# Substitutions in a nanobody designed against ribosomal protein L18

The target is protein L18 of the 50S ribosomal subunit from Flavobacteriales, or possibly one domain of it. The modelled site consists of strands bearing aromatic and aliphatic side chains, bordered by helices and loops rich in lysine and arginine.

Target sequence: MKGNNRNIRNMNIPRLSVFRSNKEIYVQIIDDINQITLISYSSIIEKKKNNKKMTKSEMSNIVGKKIAEKMLKLKIKKIFVDIKKYRYKGRIKILIEAIRKNGIKI

Starting nanobody sequence: EVQLVESGGGQVETGGSLRLSCQASGSTSSIYDFAWFRQRPGKEREFVATIEVSSGRTTYGSSVKGRFTISRDNAKSTVYLQMNSLKPEDTAVYYCYAQWRNGGSWGQGTQVTVSS

This is the structural model for those sequences.
């Protein structure tokens, strides 16, 4: 708890970064030390793999589940969530809760 | 609403360079991230690079790190992708993306073709 994360973040913990539009959500897991994206997933990719119609909330949950599964395969068990200027509600909340529910420490 | 227009695509030989531009218009003061994505033939759209407006912090896809540089001209609301040491596998349609609090926009894409 004593971490000064606002001023000095532990760069060894990968960062979750979220992009969204009115229709889509994209997620990345970023290594800030090397400035590279380790994993990504998106609602566009999920739609191409699964033709089933889903609400935006259902899609956010599935994207969260899928990115968590990809993280675990790479032995990434803890992340820092960068919500930037988003409010913690709606699709963002659903995504983050899905990631936590599927075994990732936030 | 934000509109994005990419330019600078074209054909180039392996080892060459191109500079892509993305001009943002509309409610551009609300944008807090820009990104480049690409779609290679027969592949899904993939992340290339991102830049945060406020901090200037950048991130790259592992296949382009060290070869591509994302940058921004704040005064012109323009984002660039400098692509050096191009390879045939960099052939793709490149898309600009802008993110704000309640949404995001895609550009129309610009074609980059790298010949052997």
């Amino acid at each position: 708890m004593k971490g000064n994360n606002r001023n000095i973040r532990n760069m060894n913990i990968p960062r979750l970064s979220v992009f969204r539009s009115n229709k889509e959500i994209y997620v990345q897991i970023i290594d800030d030390i090397n400035q590279i994206t380790l994993i990504s997933y998106s609602s566009i990719i999920e739609k191409k793999k699964n033709n089933k119609k889903m609400t935006k909330s259902e899609m956010s949950n599935i994207v969260g589940k899928k990115i968590a599964e990809k993280m675990l395969k790479l032995k990434i068990k803890k992340i820092f969530v960068d919500i930037k200027k988003y409010r913690y509600k709606g699709r963002i909340k659903i995504l983050i809760e899905a990631i936590r529910k599927n075994g990732i420490k936030i | 609403e934000v509109q994005l227009v990419e330019s600078g695509g074209g054909q180039v030989e392996t080892g060459g360079s191109l500079r892509l531009s993305c001009q943002a218009s509309g409610s551009t003061s609300s944008i807090y991230d820009f990104a480049w994505f690409r779609q290679r033939p027969g592949k899904e759209r993939e992340f290339v690079a991102t830049i945060e407006v406020s901090s200037g912090r950048t991130t790259y896809g592992s296949s382009v790190k060290g070869r591509f540089t994302i940058s921004r001209d704040n005064a012109k609301s323009t984002v660039y992708l400098q692509m050096n040491s191009l390879k045939p596998e960099d052939t793709a349609v490149y898309y600009c993306y802008a993110q704000w609090r309640n949404g995001g926009s895609w550009g129309q894409g610009t074609q980059v073709t790298v010949s052997s």

All structures and effects on binding described here are computed predictions, not laboratory measurements. Residues are numbered sequentially along each chain, not by an antibody scheme. Each step makes substitutions in the parent, the best nanobody so far, and is compared with it.

## The CDR loops and the basic edge of the site

Step 1 combines Y32W and D33S in CDR1 and is expected to reduce affinity. In the parent, Tyr32 rests against target Lys85 and Tyr86, while Asp33 forms a salt bridge with target Lys84. The variant cannot be placed reliably on the target. Serine removes a complementary charge and tryptophan needs more room, so either could be responsible.

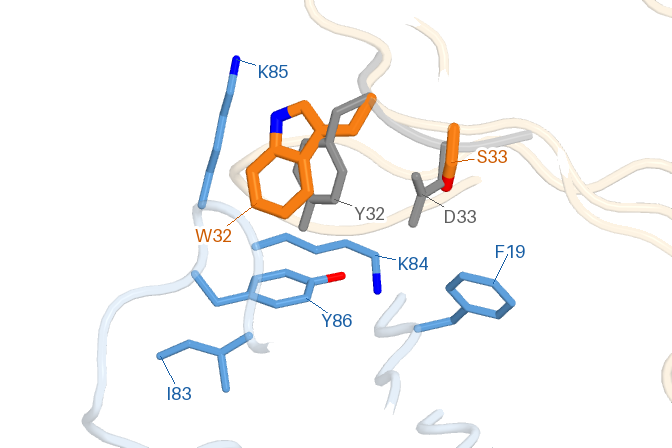
Y32W and D33S near target Lys84, Lys85 and Tyr86, with old side chains in gray, new ones in orange and target residues in blue. These views use one predicted model apiece and draw its polar contacts as dashes; the text goes by what most predictions agree on, which may be fewer bonds.

Step 2, D33N with T59L, leaves the nanobody less likely to bind, by the model. Asparagine keeps the shape of Asp33 but lacks the charge that pairs with target Lys84. In CDR2, Thr59 lies against target Ile30 and Ile36, a patch that might seem to suit leucine. No dependable binding mode emerges to show whether it fits.

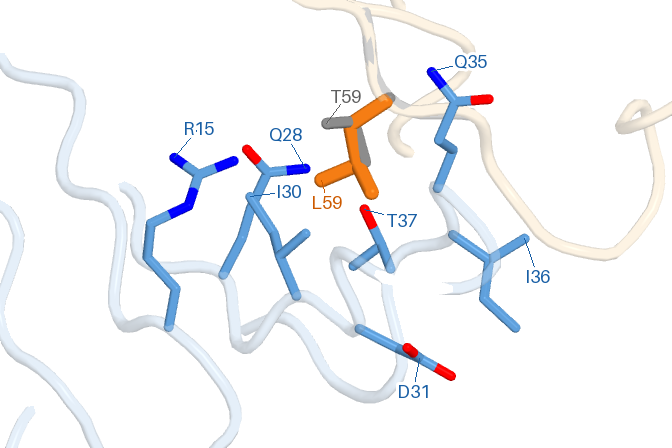
T59L overlaid on the parent's pose, near target Ile30, Gln35 and Ile36.

In step 3, Y32E and Q99F are expected to lower affinity. The parent's Gln99, in CDR3, contacts target Phe19 and hydrogen bonds to target Tyr86 and the backbone of target Arg20. A phenylalanine side chain cannot make these bonds, and glutamate at binder position 32 gives up an aromatic contact. The variant's placement is uncertain, so both explanations are inferences.

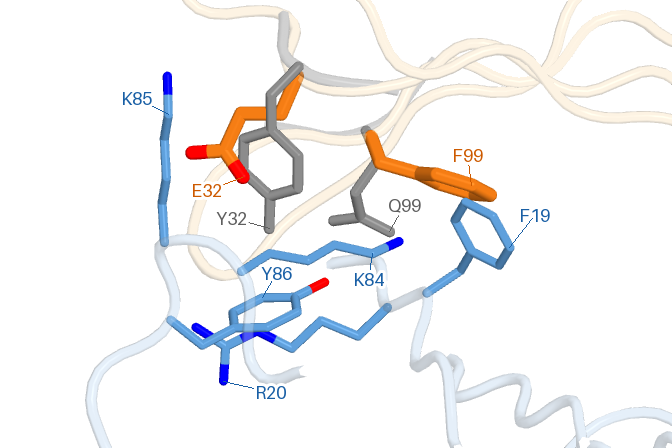
Q99F and Y32E overlaid on the parent's pose, near target Phe19, Arg20, Lys85 and Tyr86.

Step 4 introduces Y32N and G103L, and the model rates binding as less likely. Asparagine removes the ring that meets target Lys85 and Tyr86. Binder Gly103 only grazes target Arg20, Ser21 and Asn22, and leucine may crowd this spot or restrict CDR3. The new contacts cannot be assigned with confidence.

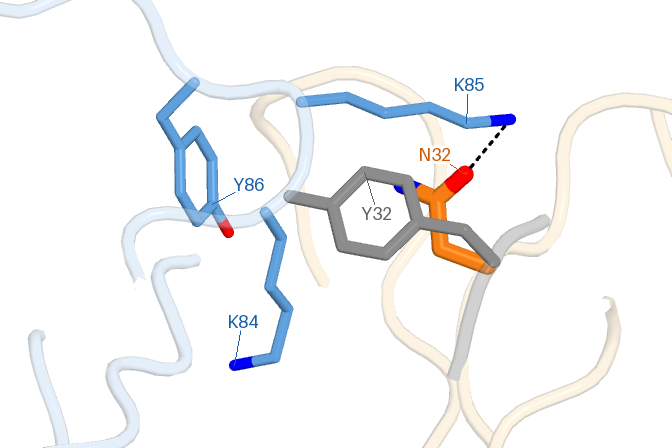
Y32N beside target Lys84, Lys85 and Tyr86.

Step 5 pairs Q99R with W100F, for an expected reduction in affinity. Arginine replaces the neutral, hydrogen-bonding Gln99 with a longer, positive side chain near target Arg20, where repulsion is plausible. Binder Trp100 has little contact with target Tyr86 but might support the loop's shape. The predicted complex is too uncertain to separate these effects.

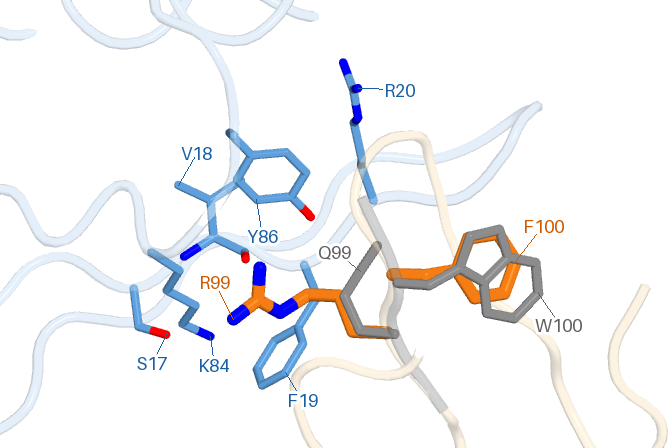
Q99R and W100F overlaid on the parent's pose, near target Phe19, Arg20 and Tyr86.

With Q99V and R101Y, the step 6 variant is less likely to bind, by the model. Valine lacks the reach and polar groups of Gln99. Binder Arg101 bonds through its backbone to target Arg20 and lies near the like charge of target Arg87. Tyrosine would remove that repulsion, yet the pair yields no reliable placement.

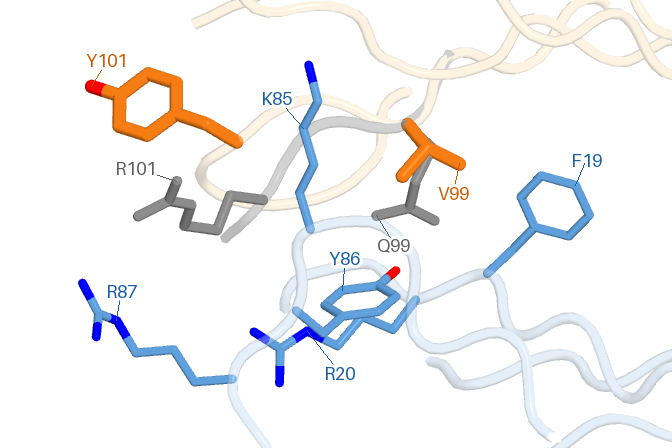
Q99V and R101Y overlaid on the parent's pose, near target Arg20, Tyr86 and Arg87.

## CDR2 and the target strands

Step 7 makes T50W and R57Y, which are expected to reduce affinity. In the parent, Thr50 just reaches target Phe19, and Arg57 forms a salt bridge with target Asp82 despite lying near target Arg9 and Arg15. The variant has no well-defined pose. Tryptophan may be too large here, and tyrosine gives up the salt bridge along with the repulsion.

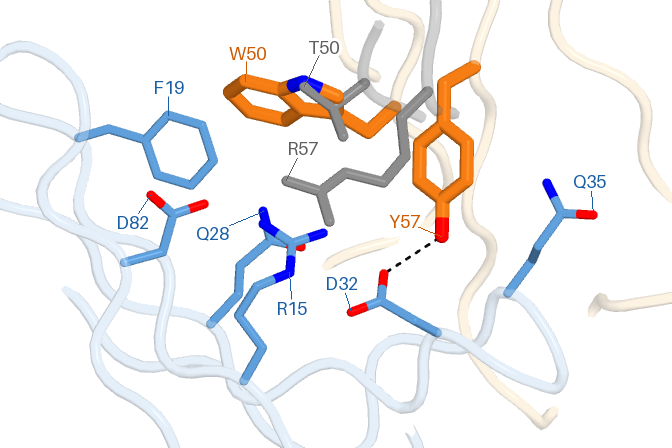
R57Y and T50W near target Arg15, Phe19 and Asp82.

Step 8, T58P with G103E, makes binding less likely in the model. Binder Thr58 hydrogen bonds to target Gln35 through both backbone and side chain, whereas proline has neither a backbone NH nor a hydroxyl. Glutamate could complement target Arg20 but costs the flexibility of glycine. Without a trustworthy pose, the cause stays open.

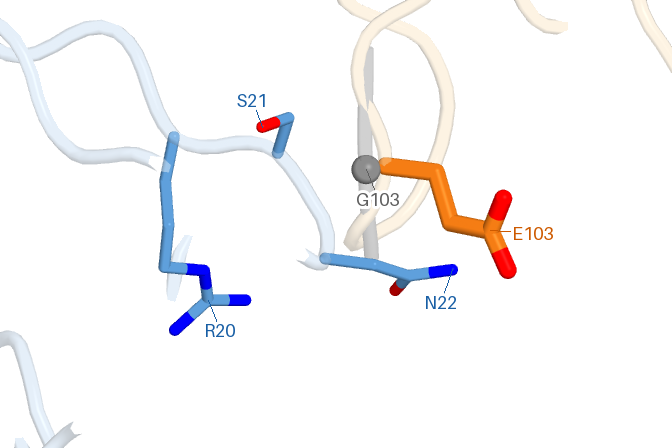
G103E beside target Arg20, Ser21 and Asn22.

## CDR1 and CDR3 around target Phe19, Arg20 and Lys85

Step 9 combines Y32K and G104S and is expected to enhance affinity greatly. The backbone-to-backbone bond between binder Gly104 and target Arg20 gives way to a bond from the serine side chain to the same residue's backbone. Lys32 loses the tyrosine's contacts and makes no steady ones of its own.

Elsewhere, binder Asp33 gains a salt bridge with target Lys85, and binder Glu52 meets the same lysine. Binder Phe47 trades target Thr37 for Phe19, while the links from binder Arg57 to target Asp82 and from binder Lys65 to target Gln35, a salt bridge and a hydrogen bond, are lost. The benefit may come from the new hydroxyl, the rearrangement around target Lys85, or both. The two substitutions are carried forward.

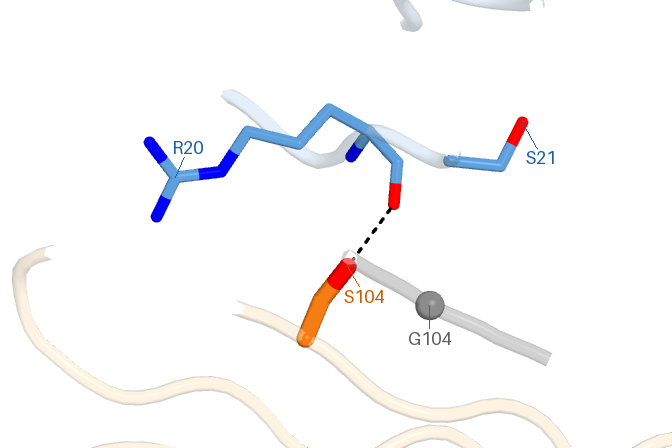
G104S beside target Arg20 and Ser21.

In step 10, D33E and R101N make the nanobody far less likely to bind, by the model. The parent's Asp33 and Arg101 both lie against target Lys85, and Arg101 shares a backbone hydrogen bond with target Arg87. The variant's placement is unreliable. Glutamate may hold its charge too far out for the salt bridge, or asparagine may be too short to replace arginine's contact.

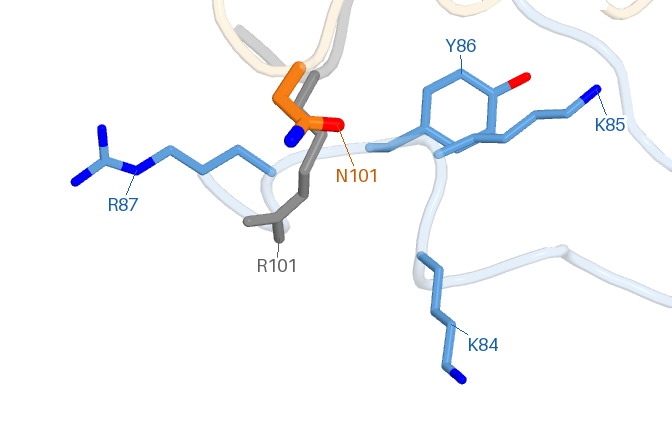
R101N overlaid on the parent's pose, near target Lys84, Lys85, Tyr86 and Arg87.

Step 11 introduces F34M and Y97A, and a large enhancement of affinity is expected. Binder Tyr97 contacts target Phe19 and hydrogen bonds to the backbone of target Arg20; alanine keeps only the Phe19 contact. Met34 brushes target Phe19, whereas Phe34 has no steady target contact.

Binder Lys32 now reaches target Lys85, binder Arg45 meets target Tyr26, and binder Phe47 returns from target Phe19 to Thr37. Binder Arg57 is no longer near the like charge of target Lys85, although binder Gln99 loses a bond to the backbone of target Val18. Removing aromatic bulk may let the surfaces settle together, but neither substitution is tested alone. Both pass into the parent.

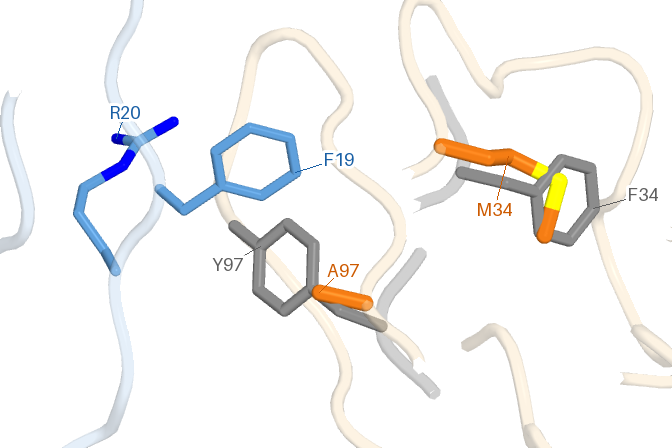
Y97A and F34M near target Phe19 and Arg20.

Step 12, Q99Y with S104G, is expected to reduce affinity sharply. In this parent, Gln99 hydrogen bonds to target Arg20 and the backbone of target Lys85, and Ser104 bonds to the backbone of target Arg20. Tyrosine probably cannot reproduce the glutamine's geometry, and glycine removes the hydroxyl. No convincing complex is predicted.

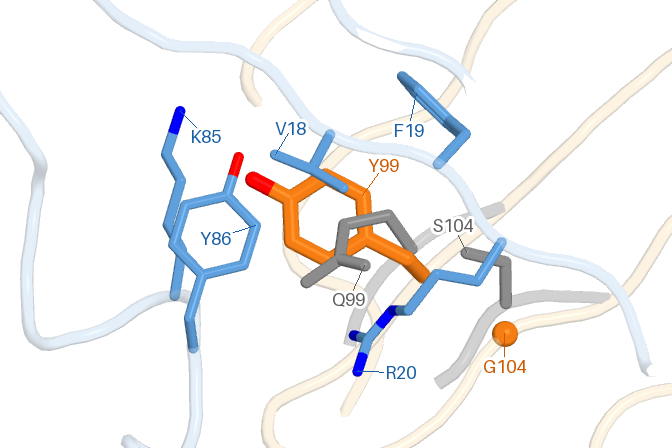
Q99Y and S104G overlaid on the parent's pose, near target Phe19, Arg20, Lys85 and Tyr86.

The step 13 variant carries R101L and G103Y and is much less likely to bind, by the model. The parent's Arg101 lies along target Lys85 and Tyr86 and hydrogen bonds to the backbones of target Ile83, Lys84 and Arg87. Leucine makes only glancing contact, and Tyr103, like the glycine it replaces, scarcely reaches target Arg20.

Binder Asn102 gains contacts with target Arg20 and Arg87, but binder Gln99 loses its hydrogen bonds and binder Glu44 its salt bridge with target Lys48. This suggests that arginine helps anchor CDR3 despite the positive charge nearby.

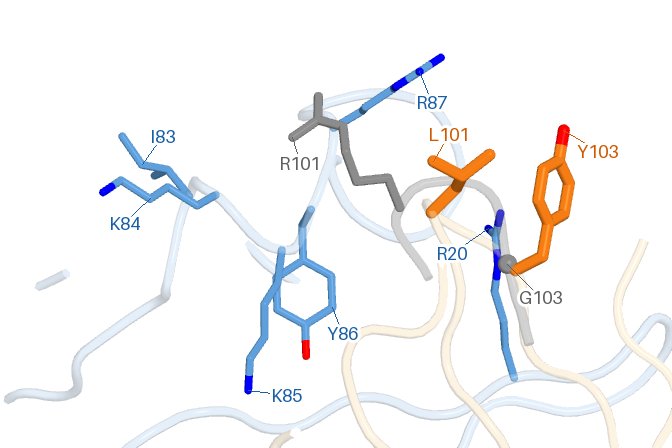
R101L and G103Y near target Arg20 and the segment from Ile83 to Arg87.

Step 14 pairs K32D with S104G, for a large expected reduction in affinity. Binder Asp32 contacts target Lys85 as the lysine does, but forms no salt bridge despite its opposite charge. Gly104 loses the serine's hydrogen bond and close contact with target Arg20. The backbone of binder Arg101 gains a bond to that arginine, while binder Asp33 and Glu44 lose contacts. The missing hydroxyl is a plausible cause, consistent with steps 9 and 12, though it is not isolated.

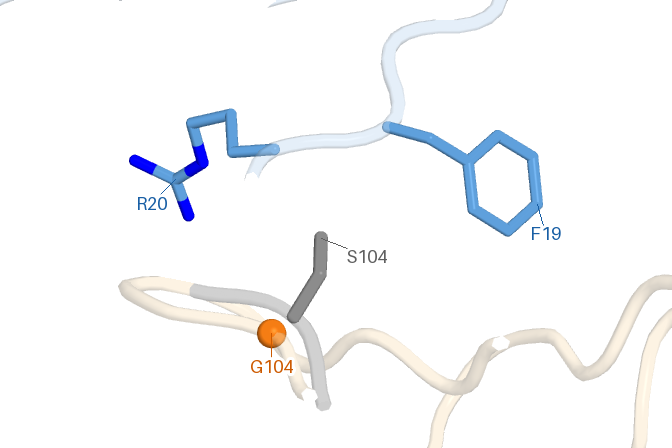
S104G beside target Phe19 and Arg20.

## The CDR2 and CDR3 flanks of the interface

In step 15, T59M and A98I make binding far less likely in the model. Binder Thr59 fits against target Ile30, Gln35 and Ile36, and methionine loses the Ile36 contact. Ile98, like the parent's alanine, only skims target Phe19. The nanobody shifts, separating its Phe37 from target Tyr26 and its Glu52 from target Lys85, and breaking the side-chain bond from its Thr58 to target Gln35. Added bulk at either position may push it out of register.

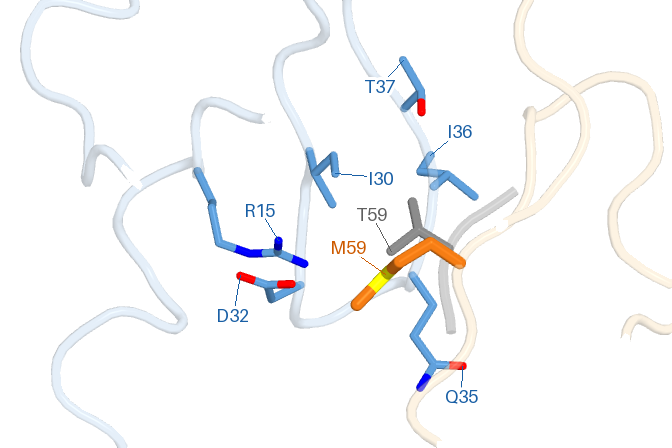
T59M near target Ile30, Gln35 and Ile36.

Step 16 makes N102Q and G103I, which are expected to reduce affinity substantially. The parent's Asn102 hydrogen bonds to target Arg87, and Gly103 has only slight contact with target Arg20. The variant's pose is unresolved. A longer amide may miss its partner, or branched isoleucine may disfavor a turn that glycine allows.

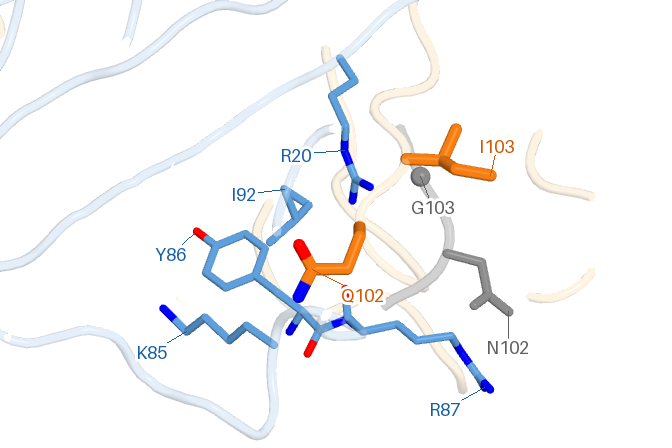
N102Q and G103I overlaid on the parent's pose, near target Arg20, Tyr86 and Arg87.

With D33G and E52N in step 17, the model finds the nanobody much less likely to bind. Binder Asp33 and Glu52 both form salt bridges with target Lys85, and the substitutions remove both charges. That loss probably outweighs any relief of repulsion between Glu52 and target Asp82, although the variant cannot be positioned with confidence.

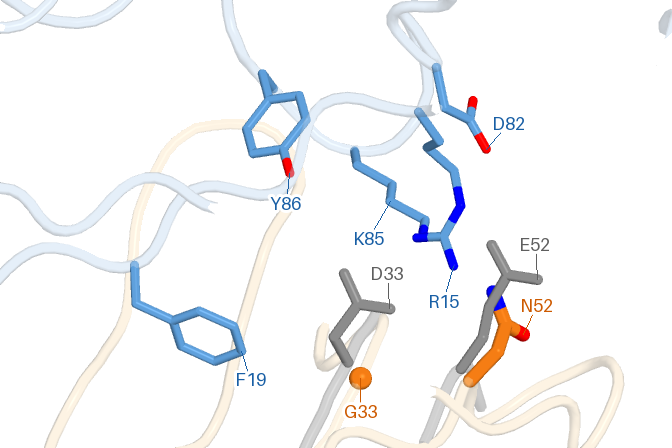
E52N and D33G overlaid on the parent's pose, near target Arg15, Asp82 and Lys85.

Step 18, R57Q with S104N, is expected to leave affinity about unchanged. Binder Arg57 contacts target Met11 and Asp32 near the like charge of target Arg15, whereas glutamine hydrogen bonds to the backbone of target Asp32. Asn104 preserves the serine's interactions with target Arg20 and also reaches target Phe19. Binder Asp33 gains contact with that phenylalanine as binder Trp106 loses it, and binder Trp100 loses a backbone bond to target Arg20. Gains and losses appear to balance, and the parent is retained.

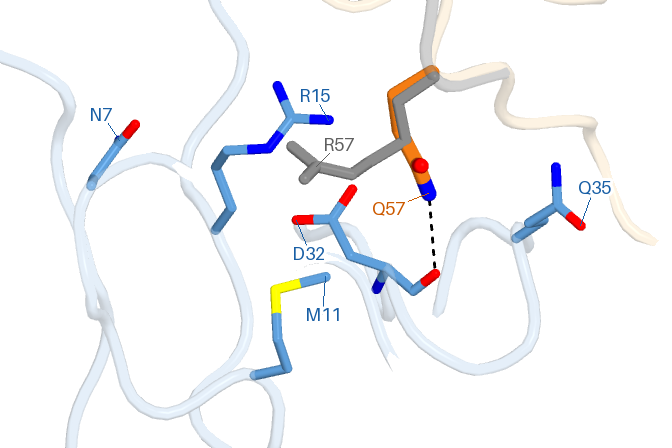
R57Q near target Met11, Arg15 and Asp32.

## The whole interface

The best design is the step 11 variant, which carries Y32K, F34M, Y97A and G104S. By the model, it is far more likely to bind than the starting nanobody, and its interface is predicted with confidence.

Final nanobody sequence: EVQLVESGGGQVETGGSLRLSCQASGSTSSIKDMAWFRQRPGKEREFVATIEVSSGRTTYGSSVKGRFTISRDNAKSTVYLQMNSLKPEDTAVYYCAAQWRNGSSWGQGTQVTVSS

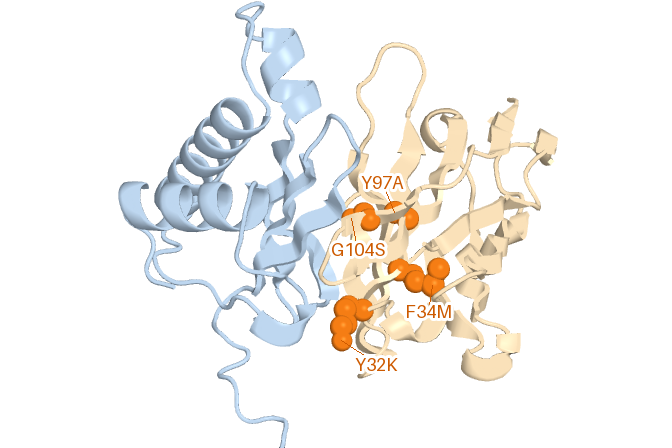
The final complex, with the target in pale blue, the nanobody in pale orange and side chains that differ from the start as orange spheres.

Because substitutions come in pairs, preferences at single positions are inferred. The predictions favor acidic side chains, binder Asp33 and Glu52, around target Lys85. Near target Phe19 they favor a small Ala97 together with Met34 in the binder. In CDR3 they favor polar side chains that reach the target's backbone: Gln99, Arg101, and serine or possibly asparagine at position 104.

The rest of the modelled interface relies on binder Thr58, Thr59 and Tyr60 along target Gln35 to Thr37, binder Phe37 and Trp106 against target Phe19 and Tyr26, and binder Glu44 opposite target Lys48, although the framework positions are never varied. The predictions argue against neutralizing the acidic pair, replacing Gln99 or Arg101 with hydrophobic residues, returning position 104 to glycine, or enlarging positions 59 and 98 together. They also favor keeping binder Gly103: it makes little contact, yet every variant that replaces it is expected to bind less well.